# Editing a minibinder against uroporphyrin-III C-methyltransferase

The target was bacterial uroporphyrin-III C-methyltransferase: MTQIWTKRAYAEAHANDGTRILVDRVWPRGVSKHDLNIAAWEKDVAPSKDLRQWFNHDPGKWDEFRDAYFAELDKRRDAVERIAGQVREGRVTLIYGAKDERHNNAVALKDYLERRSVT

The starting minibinder was: RTLEERKATRMTPAQVAELARRARAIVPKNELALAIIEDLERKAATPAGVTWGQVDELVDDFLENAPSFRFSAEVVSQVRTLRGEVLRAIAQQ

Co-folded model of the target and the binder:
């Protein structure tokens, strides 16, 4: 069984994270490439600028954000498949910058990937 | 033609090469910014190529990452100028 984790970019990297993939459009401020220790920066799976700015980390918009983001991901199949391929190989940790650990793009992307593997 | 249709127009390889050359002149020796340019060049080399909209998005990535990339005000100004040229080219598609 494979497992998808999410972890803030500012949290310490750990060997148990497996393949670490940055899924934000913006590089986390103050974090070197060495310290972030990612295998890939998948900017193409990040939410569009307009969607990110509209959401503005507002938990009251979470359901609408997730639905809109899923629609964007449906149009970015190559990038999604690159991540899904890594998930089939082992643990993947999706790295994100947002402070809200429950309502962010990495959590939504995890949900998206898990739903596709079931159907 | 709508704006979305104009953004969907593909760039020629020559147009991509010139944009990449100009972007490199603006952001020399920034490893992360260079990775964005290299990703554009890689996409342009595939059969799908790149569209004007994808290029506008990539140039806007420089502006979005300017704090993390520690771009000077001069570099930010040059990136904004480049984006303006991209947006005008889109309007002509």

Every structure and effect on binding described here was computed, not measured in an experiment.

1. I36E+S68L had a negative predicted effect relative to the starting design, which remained the parent sequence. In binder helix 3, I36 had rested against target W41 and K43, whereas glutamate offered only a salt bridge to that lysine. In helix 4, leucine at 68 touched target W27 and W41 but could not replace serine's hydrogen bond to the W27 backbone. Binder E31 and L32 also lost contacts, and either edit could have been responsible.

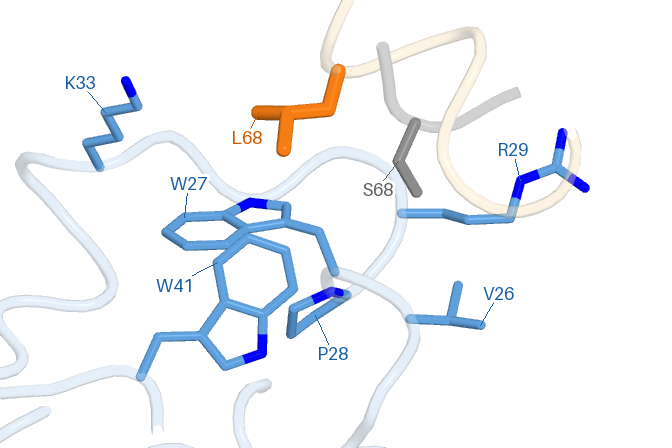
S68L near target V26, W27, P28, R29, K33 and W41, with the old side chain gray, the new one orange and target residues blue. Dashes in these pictures mark polar contacts in a single prediction; the discussion ignores those that don't recur across predictions.

2. D60L left predicted binding about the same and was not kept. The helix 4 aspartate had formed a salt bridge with target K49, while leucine found no lasting partner. That bridge appeared dispensable by itself.

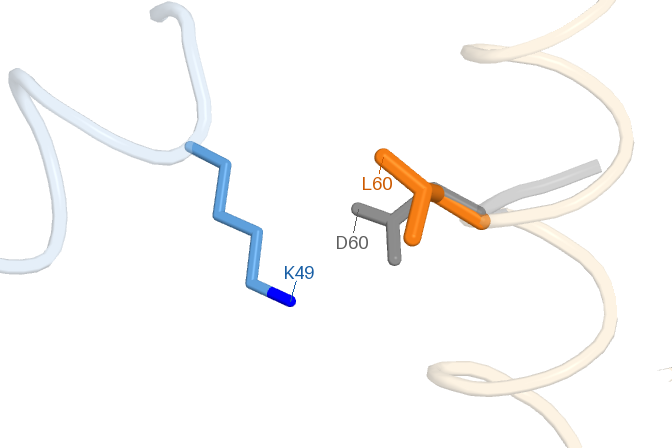
D60L beside target K49.

3. With F69Y, predicted binding was far weaker. The helix 4 phenylalanine had lain against target W41, and the mutant could not be placed reliably on the target. Tyrosine adds only a hydroxyl, which may have been costly to bury against the tryptophan.

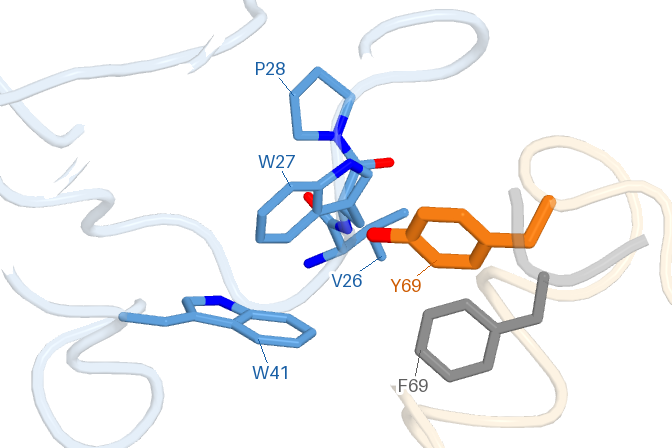
F69Y laid onto the earlier design's pose, with target V26, W27, P28 and W41.

4. D60K had a strongly negative predicted effect. A positive charge replaced the acid facing target K49, and no dependable binding arrangement emerged. Since neutral leucine had been tolerated here, repulsion was a likelier cause than the missing salt bridge.

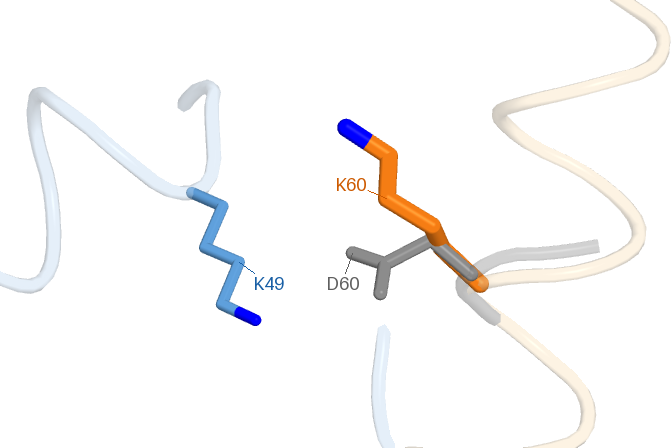
D60K and target K49.

5. E64Y made predicted binding much weaker. The helix 4 glutamate had lain along target K49 and formed salt bridges with K49 and R52. The mutant's position on the target was uncertain, but a bulky, uncharged ring plausibly suited this basic patch poorly.

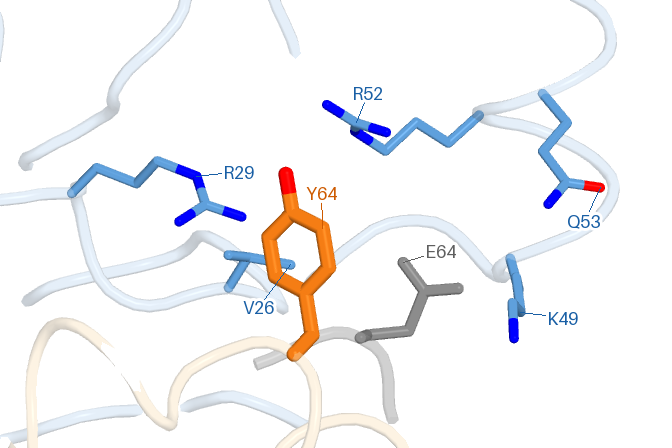
E64Y among target V26, R29, K49, R52 and Q53.

6. For E31H+D61N, the predicted effect was neutral, and the parent sequence stayed. Histidine gave up the salt bridge from helix 3 to target K33. In helix 4, asparagine traded D61's bridge with target R25 for a hydrogen bond to its backbone. Binder E64 switched a salt bridge from target K49 to R25, perhaps compensating.

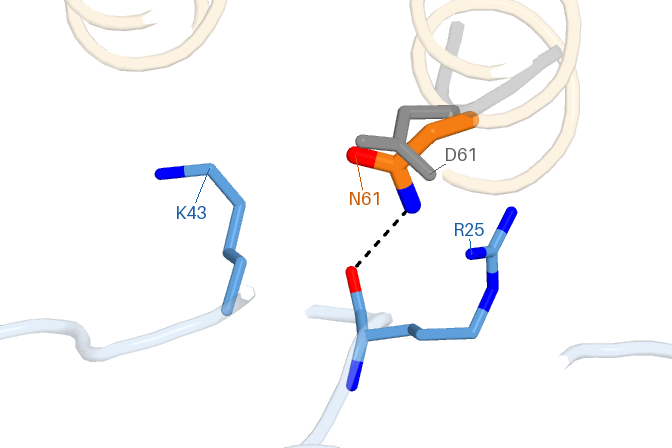
D61N with target R25 and K43.

7. Predicted binding became far weaker with E57W. This helix 4 glutamate had only grazed target R25, and the mutant gave no trustworthy model of the complex, so the contacts did not explain the loss.

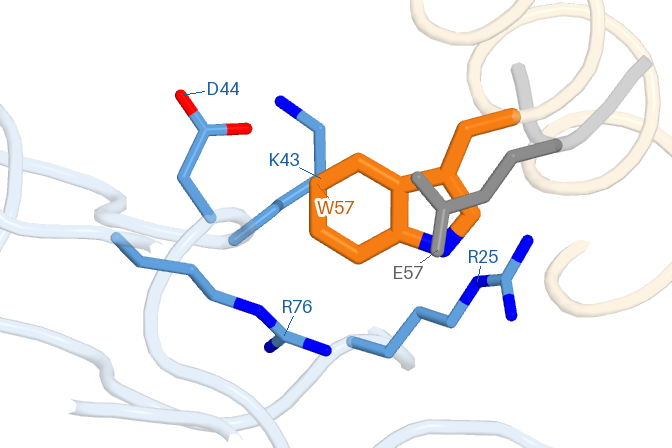
E57W near target R25, K43, D44 and R76.

8. The predicted effect of E64V was negative. Valine touched target V26 but gave up the salt bridges to K49 and R52, and binder S68 lost its hydrogen bond to target W27. Together with the tyrosine mutant, this suggested that position 64 needed its charge.

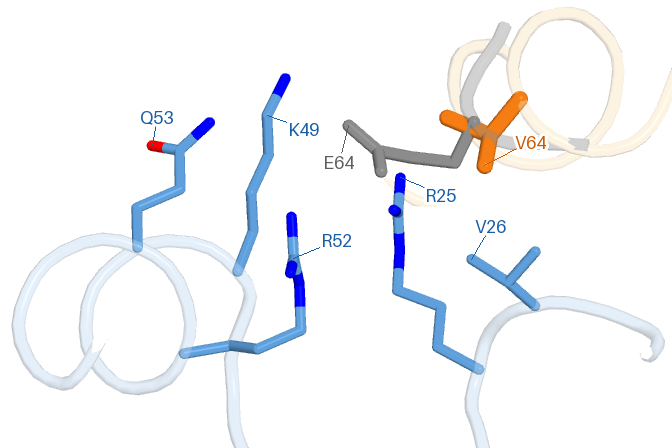
E64V with target R25, V26, K49, R52 and Q53.

9. P28G gave stronger predicted binding, and this mutant became the parent sequence. Neither proline nor glycine in this binder loop made sustained contact with the target, so contacts offered no explanation. Glycine's more flexible backbone may have let neighboring helix 3 settle better.

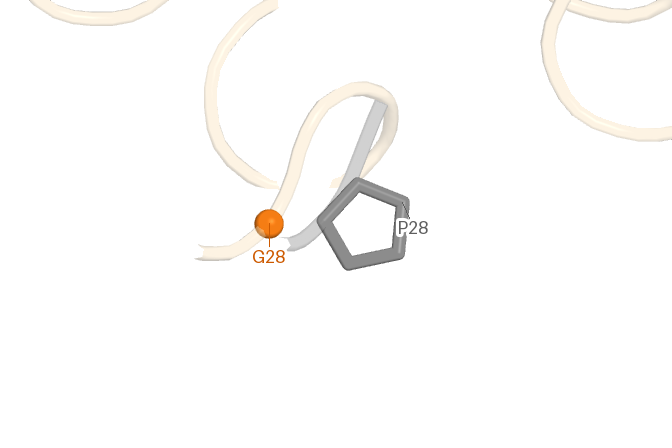
P28G in the binder, with no target residue close enough to draw.

10. S68E weakened predicted binding. Glutamate still touched target W27 and gained a salt bridge to R29 and a hydrogen bond to the G30 backbone. However, serine's bond to the W27 backbone disappeared, as did the contact between binder P67 and target R29. The new charge pair apparently did not repay the loss of that close fit.

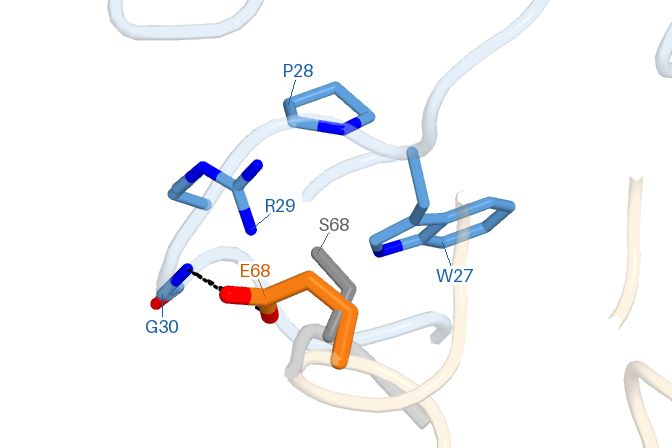
S68E beside target W27, P28, R29 and G30.

11. K43F+F69Q had a large negative predicted effect. The edits removed the helix 3 lysine that paired with target D44 and the ring that met target W41, and the mutant had no convincing placement. F69Y had already hinted that position 69 was sensitive, but the cost here could not be assigned to either edit.

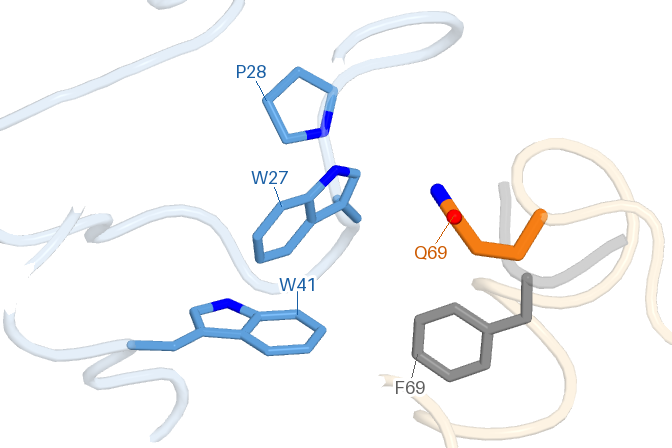
F69Q with target W27, P28 and W41.

12. A35L+L58F made predicted binding far stronger, and both edits joined P28G in the parent sequence. In helix 3, alanine had made no consistent target contact, whereas the longer leucine reached target W27 and W41, whose broad rings suit a nonpolar partner. Binder F69 also gained contact with target W27, and binder L32 with target K33, although E31 lost its salt bridge there. Position 58 in helix 4 had no stable target contact before or after. Better coverage of the tryptophans was a plausible explanation, but neither edit was tested alone, and F58 may have helped within the binder.

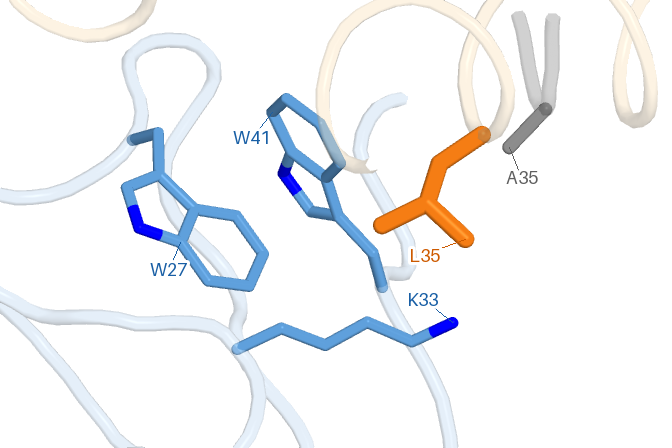
A35L near target W27, K33 and W41.

13. D60E+S68R produced little change in predicted binding and was not carried forward. The longer acid preserved the bridge to target K49. Arginine kept a hydrogen bond to the target W27 backbone and added packing against V26 and R29, a gain possibly offset by sitting near R29's positive charge.

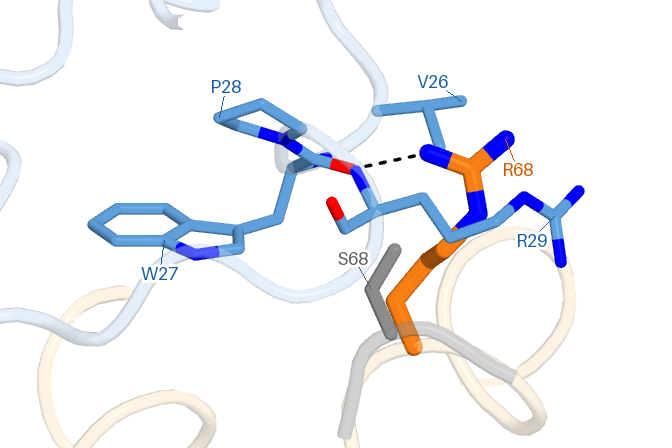
S68R alongside target V26, W27, P28 and R29.

14. With L35F+D60E, the predicted effect was neutral, leaving the parent sequence unchanged. Phenylalanine covered target W27 and W41 as leucine had, and also reached K33. Binder E60 maintained a salt bridge to target K49, while E64 lost its own. Position 35 seemed to accept either hydrophobic side chain.

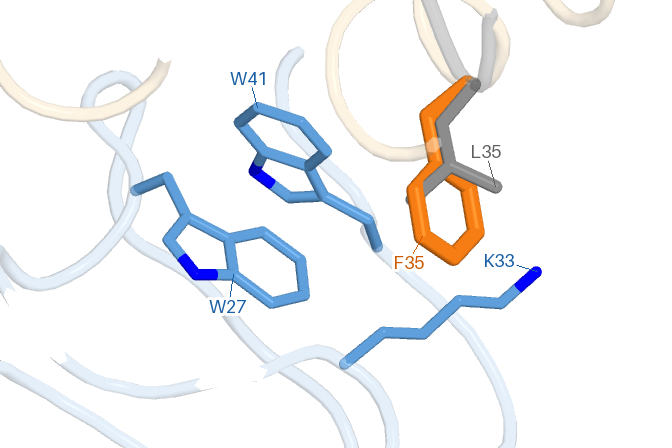
L35F with target W27, K33 and W41.

15. L35W+E64Y led to much weaker predicted binding. Tryptophan at 35 touched target W27, K33 and I38 but no longer W41. Tyrosine at 64 lay against target R25, V26 and K49 without glutamate's salt bridges. E64Y alone had been very damaging in an earlier parent sequence, so this mutant said little about L35W itself.

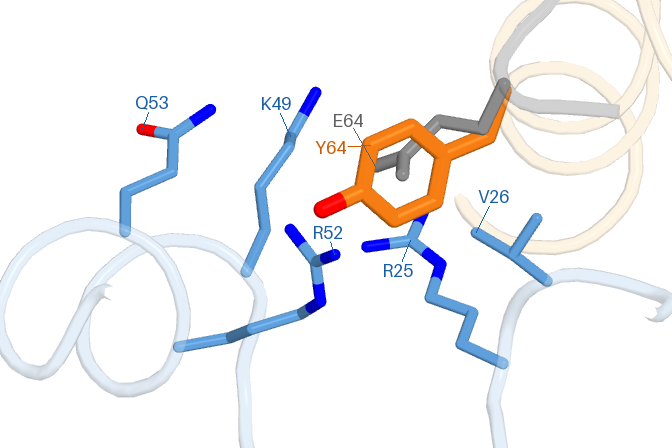
E64Y near target R25, V26, K49, R52 and Q53.

16. For N65Y, the predicted effect was sharply negative. The helix 4 asparagine had hydrogen-bonded to the backbone of target R25 and W27 while nestling against V26. The mutant's binding geometry was unresolved, but tyrosine was probably too large to sit so close to this loop and make the same bonds.

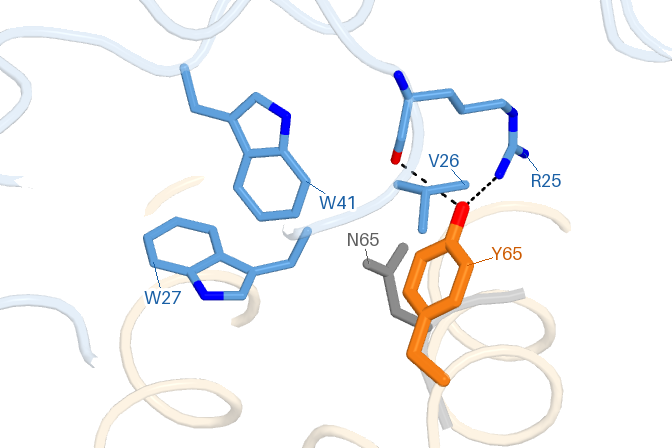
N65Y among target R25, V26, W27 and W41.

17. D61E left predicted binding essentially level and was not adopted. Glutamate moved the salt bridge from target R25 to target K43, while binder D60 picked up a bridge to R25. The neighboring acids seemed able to exchange partners at little cost.

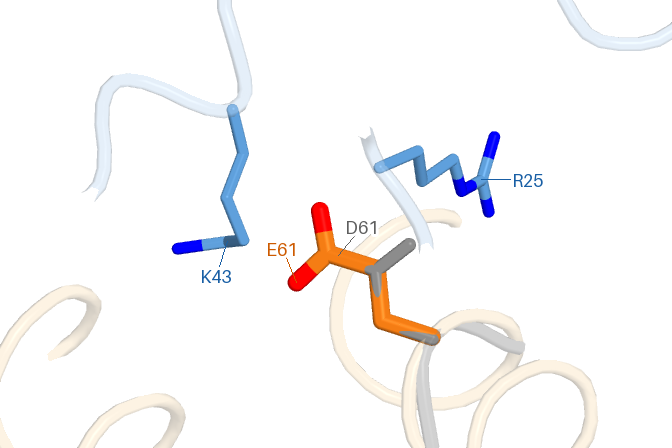
D61E beside target R25 and K43.

18. N65D made predicted binding far weaker. Aspartate kept the contact with target V26 and the bond to the W27 backbone, but lost the bond to the R25 backbone. Binder L35 also slipped off target W27. Aspartate matches asparagine in size but lacks its hydrogen bond donor, which suggested that the amide itself mattered.

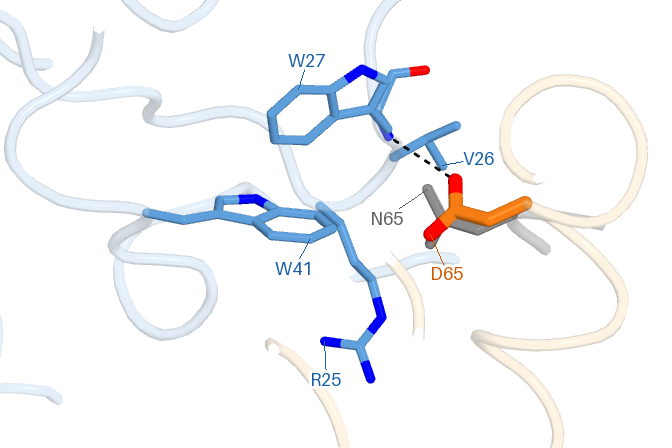
N65D with target R25, V26, W27 and W41.

The best design overall carried P28G+A35L+L58F, with a confidently modelled interface and far stronger predicted binding than the start: RTLEERKATRMTPAQVAELARRARAIVGKNELALLIIEDLERKAATPAGVTWGQVDEFVDDFLENAPSFRFSAEVVSQVRTLRGEVLRAIAQQ

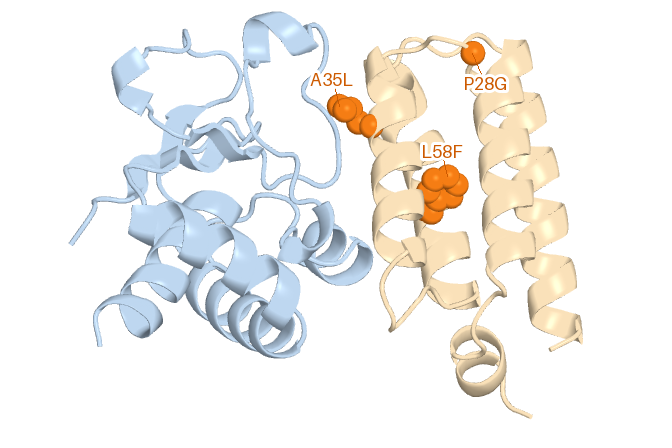
The whole final complex, with the target pale blue, the binder pale orange and side chains that differ from the start as orange spheres.

The predictions favored a binder that covered target W27 and W41 with nonpolar side chains, supplied here by L32, I36, F69 and leucine or phenylalanine at 35. They also favored hydrogen bonds to the backbone of the target loop from R25 to W27, made by asparagine at binder position 65 and by a residue such as serine at 68. Away from the contacts, glycine at 28 helped, while F58 was favored only as tested together with L35.

Around that center, the predictions favored acids on helix 4 facing target R25, K49 and R52, above all glutamate at 64. Binder D39 and K43 added charge pairs with target K43 and D44, respectively, and binder positions 31, 60 and 61 were more forgiving. The changes to avoid, by these predictions, were lysine at 60, tryptophan at 57, an uncharged residue at 64, a more polar side chain at 69, and any replacement at 65 or 68 that sacrificed a hydrogen bond to the backbone of target R25 or W27.